Interviewer: What is the target?

Designer: Ribosomal protein L11 methyltransferase from Gammaproteobacteria, possibly just one domain of it. The binder is a nanobody. Every structure we discuss is computed, and every gain, loss or tie is an estimate rather than a measurement.

Interviewer: The target sequence is: MVANILAGPLRELAPIISTLPRQGGHLGLSGVLATQADSVAQAYQEQFTLDPVAEKEEWCRITGVKK

The starting nanobody, numbered straight along the chain, is: QVQLQESGGGLVQAGGSLRLSCAASGTTGSINYAGWYRQAPGKERELVAGITSGGGTTYADSVKGRFTISRDNAKNTVYLQMNSLKPEDTAVYYCAVMTMQGGDDVEVNFYWGQGTQVTVSS

What is the site like?

Designer: It includes a target strand from Gly25 to Ser30, helical residues such as Pro9, Leu10, Leu13 and Ile17, and nearby loops. The starting nanobody, our first parent, has no reliably predicted placement on the target.

Interviewer: Is F110E, in the binder's CDR3, likely to strengthen binding?

Designer: No, it is probably neutral. An aromatic ring gives way to a negative charge, but neither version settles into a dependable pose, so there are no contacts to compare.

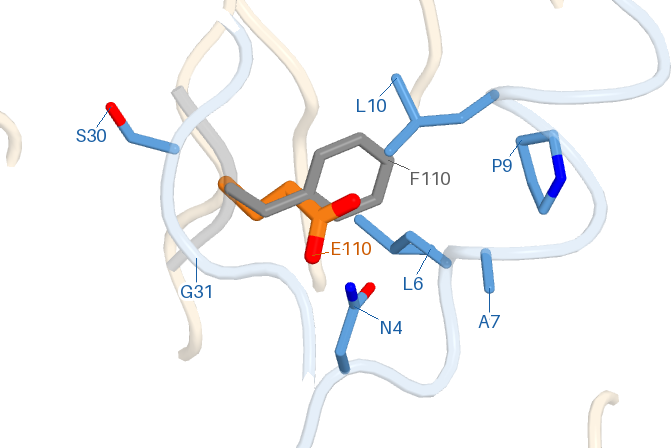
F110E near target Pro9, Leu10 and Ser30, with the old side chain gray, the new one orange and target residues blue. Only one of the repeated predictions is pictured each time, with dashes for its possible hydrogen bonds; the text goes by what most predictions agree on, which may be fewer bonds.

Interviewer: Does D104G, also in CDR3, hurt binding?

Designer: No, predicted binding is essentially unchanged. Glycine removes a charge and frees the backbone, and the placement stays uncertain.

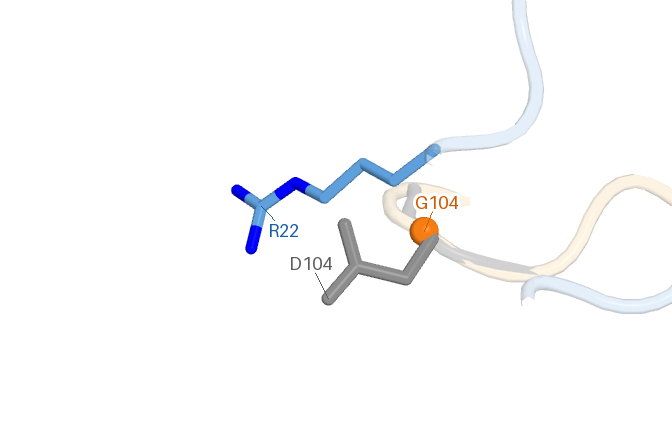
D104G beside target Arg22.

Interviewer: Does V108A weaken the interaction with the target?

Designer: No, the modelled interaction is about the same. The swap trims a hydrophobic CDR3 side chain, with no trustworthy interface before or after.

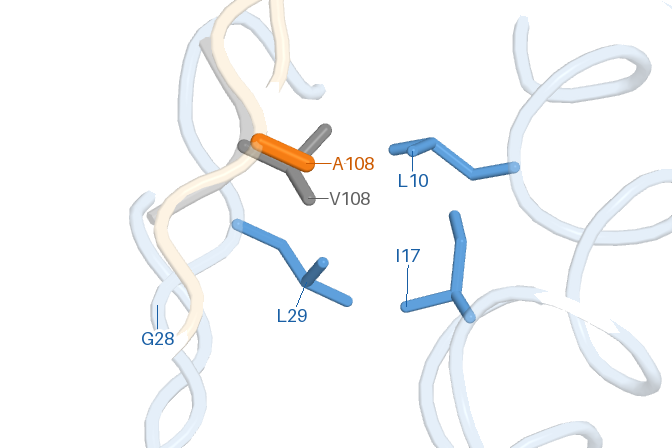
V108A with target Leu10, Ile17 and Leu29.

Interviewer: Hypothetically, would D104I make this a worse binder or a better one?

Designer: Neither, by prediction. A branched hydrocarbon does no more than glycine to give this parent a definite pose.

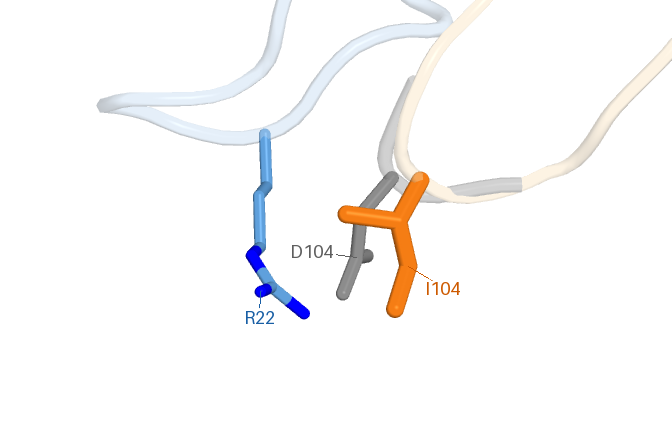
D104I beside target Arg22.

Interviewer: Are E107D and V108W together likely to strengthen binding?

Designer: No, they probably weaken it. One shortens an acidic CDR3 side chain and the other makes its neighbour much bulkier. Both designs lack a credible pose, so contacts cannot explain the drop or assign it to either swap.

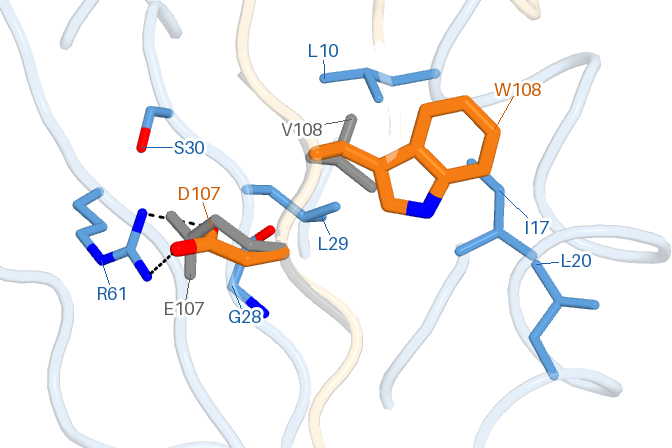
E107D and V108W with target Leu10, Ile17, Ser30 and Arg61.

Interviewer: Does N109S hurt binding?

Designer: No, computed binding hardly moves. One small polar CDR3 residue replaces another, and how the nanobody docks remains unresolved.

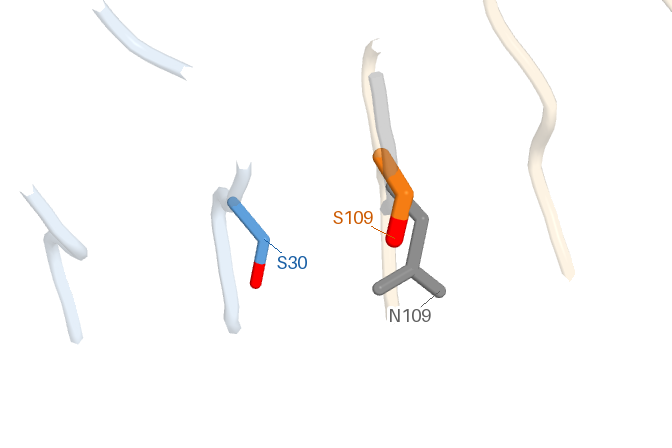
N109S beside target Ser30.

Interviewer: Do V108K and F110L weaken the interaction?

Designer: Yes, they are predicted to weaken it. Lysine brings a positive charge to a hydrophobic position, while leucine replaces a ring with a smaller, branched group. Again there is no firm pose to show which matters.

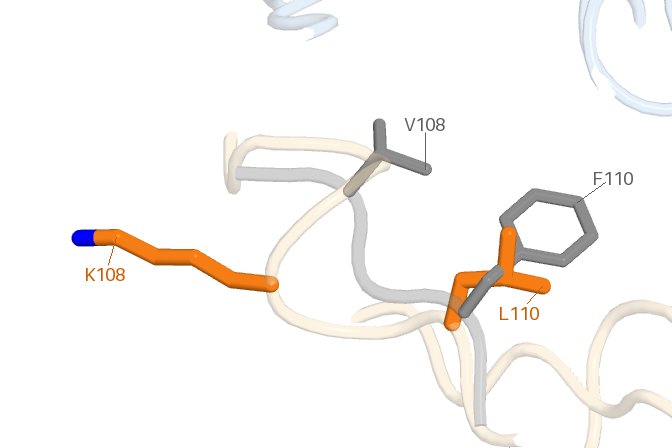
V108K and F110L, with the old binder laid onto the new pose and no target residue close enough to draw.

Interviewer: Would T58A, in CDR2, make binding worse or better?

Designer: Neither is expected. Losing threonine's hydroxyl and methyl groups leaves the placement as doubtful as before, and the starting design remains the parent.

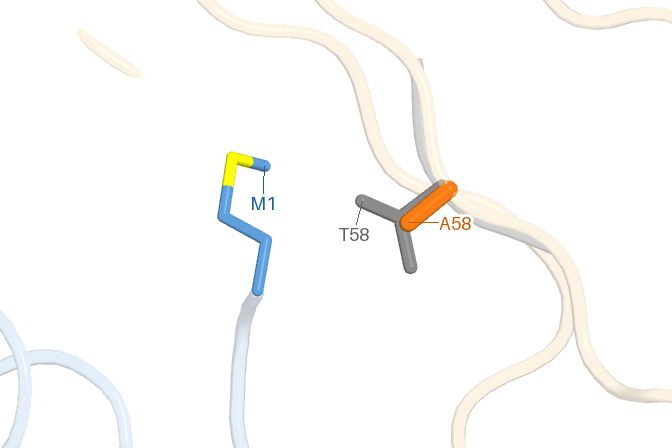
T58A near target Met1, with the old binder laid onto the new pose.

Interviewer: Are N109T and F110L together likely to strengthen binding?

Designer: Yes, likely, and a well-defined pose appears. Binder Thr109 rests against target Ser30. Binder Leu110 nestles against target Pro9, Leu10 and Gly31, and forms a backbone hydrogen bond with Ser30. Binder Val106 and Val108 also bond backbone to backbone with the target strand, so CDR3 lies along it like an added strand of a sheet.

Threonine favors extended backbones, and leucine suits that nonpolar patch, which may explain the gain. Neither swap is tested alone, though, and F110L also appears in the weaker mutant with V108K. This mutant becomes the parent, with both swaps.

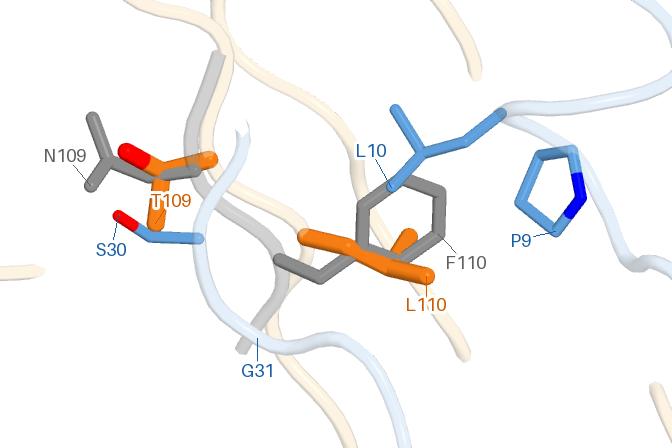
N109T and F110L with target Pro9, Leu10, Ser30 and Gly31.

Interviewer: Does Y33D, in CDR1, hurt binding?

Designer: No, predicted binding is essentially unchanged. Binder Tyr33 lies against target Pro9 and Leu13, whereas aspartate meets Ile5 in a shifted pose. Binder Tyr37 loses target Gly8 and Pro9, and binder Met98 loses Ile17. The contacts don't explain why those losses cost so little, but tyrosine seems dispensable here. The parent stays.

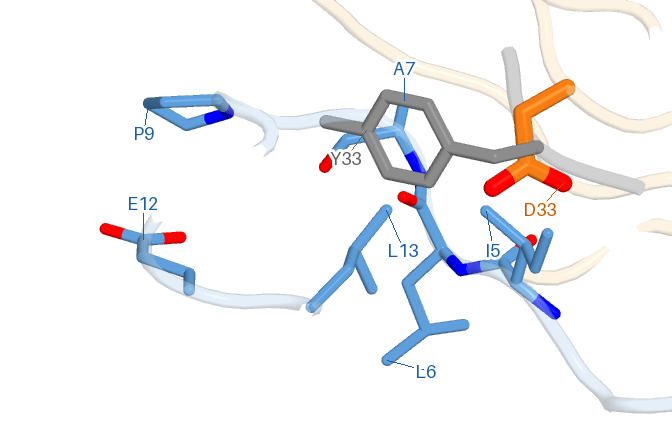
Y33D with target Ile5, Pro9 and Leu13.

Interviewer: Do D105S and E107L weaken the interaction?

Designer: Yes, the modelled interaction weakens, and the pose becomes unreliable. In the parent's CDR3, Asp105 touches target His26 and hydrogen-bonds to its backbone. Binder Glu107 lies over target Gly28, hydrogen-bonds to Ser30 and forms a salt bridge with Arg61. Serine is shorter than aspartate and uncharged, and leucine can make neither of glutamate's polar links. Either loss could be responsible.

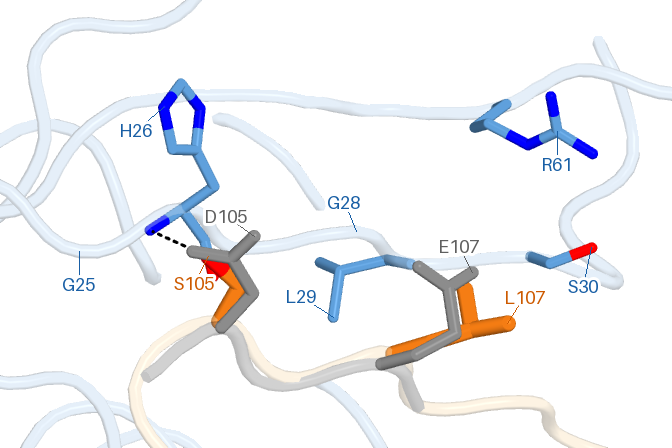
D105S and E107L with target His26, Gly28, Ser30 and Arg61.

Interviewer: Would V106Q with E107L make this a worse binder or a better one?

Designer: Worse, by prediction, again without a dependable pose. Binder Val106 sits among target Leu20, Pro21 and Leu27, while its backbone bonds to His26 and Gly28. Glutamine would put a polar amide into that greasy spot, and the salt bridge to target Arg61 is sacrificed too. E107L is common to both mutants that lose the pose, which casts suspicion on it without isolating it.

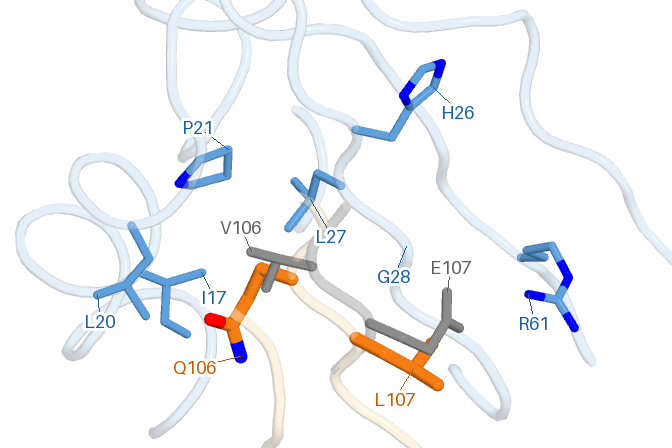
V106Q and E107L with target Leu20, Pro21, Leu27 and Arg61.

Interviewer: Is Y33W likely to strengthen binding?

Designer: Yes, likely by a large margin. Binder Tyr33 touches target Pro9 and Leu13, while tryptophan keeps only Pro9. Elsewhere, binder Leu47 gains target Leu6, Met98 gains Pro9 and Trp112 gains Leu33, although binder Tyr37 lets go of Gly8 and Pro9.

Aromatic rings stack well against proline, and the broader indole may seat the nanobody so that its framework fits better. Since aspartate and tyrosine come out alike, I infer a benefit particular to tryptophan's size or shape. This single swap earns the credit, and the mutant is the new parent.

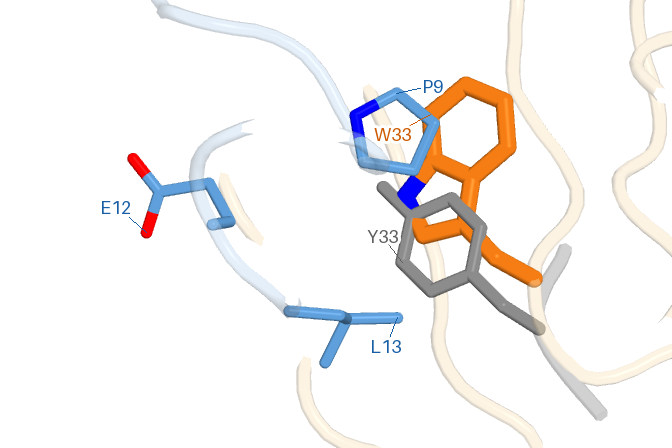
Y33W with target Pro9, Glu12 and Leu13.

Interviewer: Do D105Q and V108I hurt binding?

Designer: Yes, they are expected to hurt it. Binder Gln105 still touches target His26 but lacks aspartate's hydrogen bond to its backbone. Binder Ile108 keeps what valine has: packing with target Leu10, Ile17 and Leu29, and backbone bonds to Gly28 and Ser30.

Binder Asp61 gains a hydrogen bond and packing with target Asn4. However, binder Met98 loses contact with Leu13, Asp104 loses its packing on Arg22, and Glu107 loses its bond to Ser30. The longer glutamine or the bulkier isoleucine may nudge the loop out of its best fit, but I can't say which.

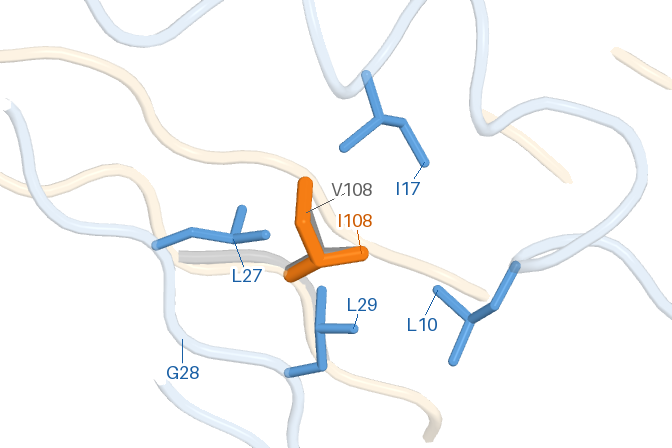
V108I with target Leu10, Ile17, Gly28 and Leu29.

Interviewer: Do A34S and M100I weaken the interaction?

Designer: No, the predicted interaction tightens. Binder position 34, in CDR1, has no lasting contact with the target as alanine or serine. At position 100 in CDR3, isoleucine leans on target Ile17 just as methionine does. Nearby, binder Met98 gains target Leu10, and Asp105 adds a hydrogen bond to His26.

The stiffer isoleucine may steady the loop, or serine may act indirectly from within the nanobody. Their contributions can't be separated, and both pass into the new parent.

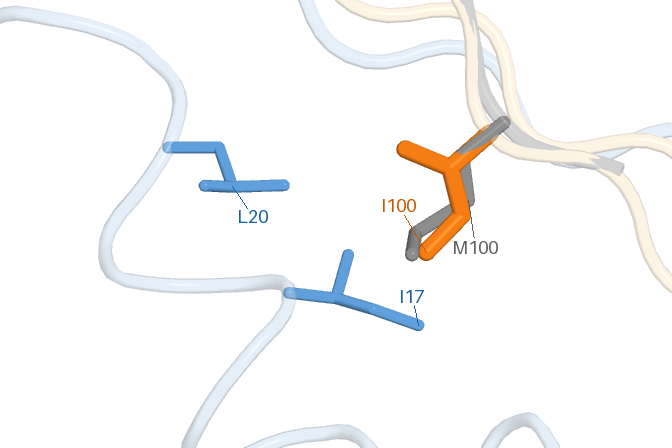
M100I with target Ile17 and Leu20.

Interviewer: Would W33Y with D105S make binding worse or better?

Designer: Far worse, in the prediction. Binder Tyr33 touches target Leu13 as well as Pro9, but Ser105 only grazes His26, without aspartate's hydrogen bonds. The pose shifts. Binder Ile100 gains target Leu20, Thr109 gains Ser30 and Leu110 gains Pro9, while the framework peels away: Glu44 from target Thr35, Arg45 from Leu33 and Leu47 from Leu6.

Given what Y33W does alone, reversing it probably accounts for part of the drop, and the lost polar anchor may add to it. The parent stays.

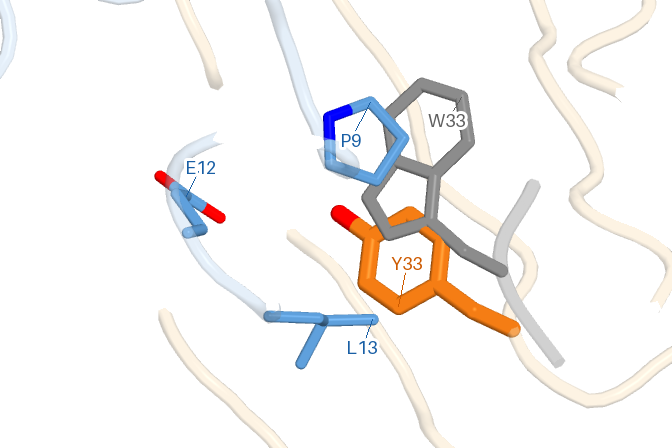
W33Y with target Pro9, Glu12 and Leu13.

Interviewer: Are Y59D and M98T likely to strengthen binding?

Designer: No, they probably weaken it greatly. Binder Tyr59, in CDR2, only brushes target Leu6, and aspartate makes no persistent contact. Binder Met98, in CDR3, spans target Pro9, Leu10 and Ile17, whereas threonine scarcely reaches Pro9 and Leu10 and misses Ile17. Binder Thr109 gains contact with target Ser30.

The short, polar threonine plausibly leaves a hydrophobic gap, although the new charge at binder position 59 could also contribute. Neither swap is kept.

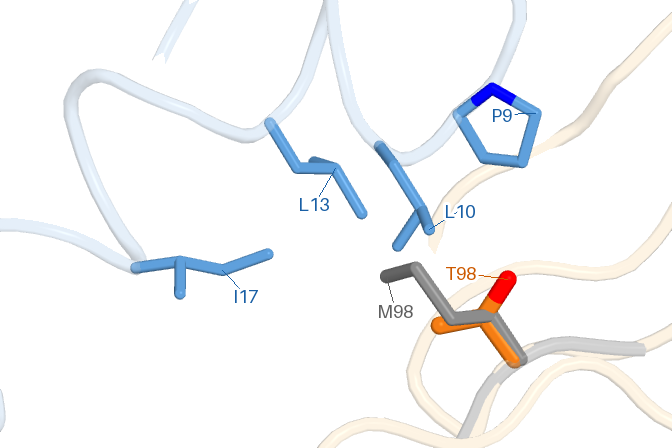
M98T with target Pro9, Leu10, Leu13 and Ile17.

Interviewer: Which design comes out best overall?

Designer: The one carrying Y33W, A34S, M100I, N109T and F110L. It has a confidently modelled interface and is predicted to bind far better than the start. Its sequence is: QVQLQESGGGLVQAGGSLRLSCAASGTTGSINWSGWYRQAPGKERELVAGITSGGGTTYADSVKGRFTISRDNAKNTVYLQMNSLKPEDTAVYYCAVMTIQGGDDVEVTLYWGQGTQVTVSS

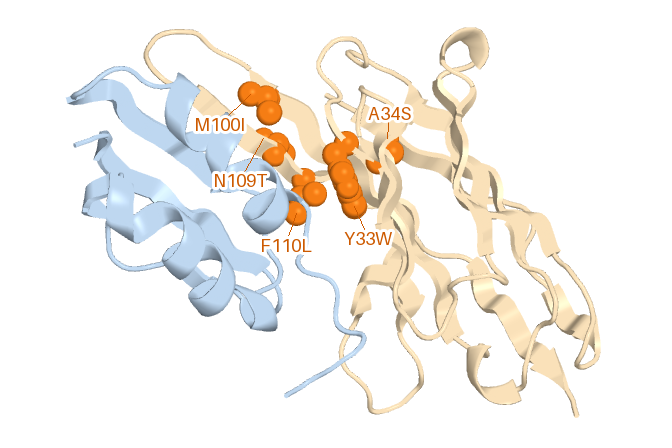
The whole final complex, with the target pale blue, the binder pale orange and side chains that differ from the start as orange spheres.

Interviewer: So what does this target want from a binder?

Designer: The predictions favor an extended CDR3 paired with the target strand, with binder Val106, Val108 and Leu110 making backbone bonds to His26, Gly28 and Ser30. Their side chains are nonpolar and modest in size: Val106 meets target Leu20, Pro21 and Leu27, Val108 meets Leu10, Ile17 and Leu29, and Leu110 meets Leu10 and Gly31. Thr109 arrives with Leu110, though it has no steady contact in the final model.

Acidic residues supply the polar links. Binder Asp104 pairs with target Arg22, Asp105 hydrogen-bonds to His26, and Glu107 engages Ser30 and Arg61.

On the helical side, the clearest preference is tryptophan at binder position 33, against target Pro9. The models also favor the long, hydrophobic Met98 and, alongside Ser34, Ile100 against target Ile17. The framework completes the interface, with binder Leu47 and Ala60 on target Leu6, Asp61 on Asn4, Glu44 on Thr35 and Arg45 on Leu33. Binder Trp112 covers target Leu33 and Trp59 and hydrogen-bonds to the backbone of Gly31.

Interviewer: And what should be avoided?

Designer: The predictions discourage replacing the acids at binder positions 105 and 107, making 106 polar, enlarging or charging 108, shortening 98 or giving up Trp33. Apart from the tryptophan, those warnings rest on paired swaps, so each is less certain individually. Overall, the models favor keeping the strand pairing and its acidic anchors intact, with hydrophobic side chains filling the space against the target's helical face.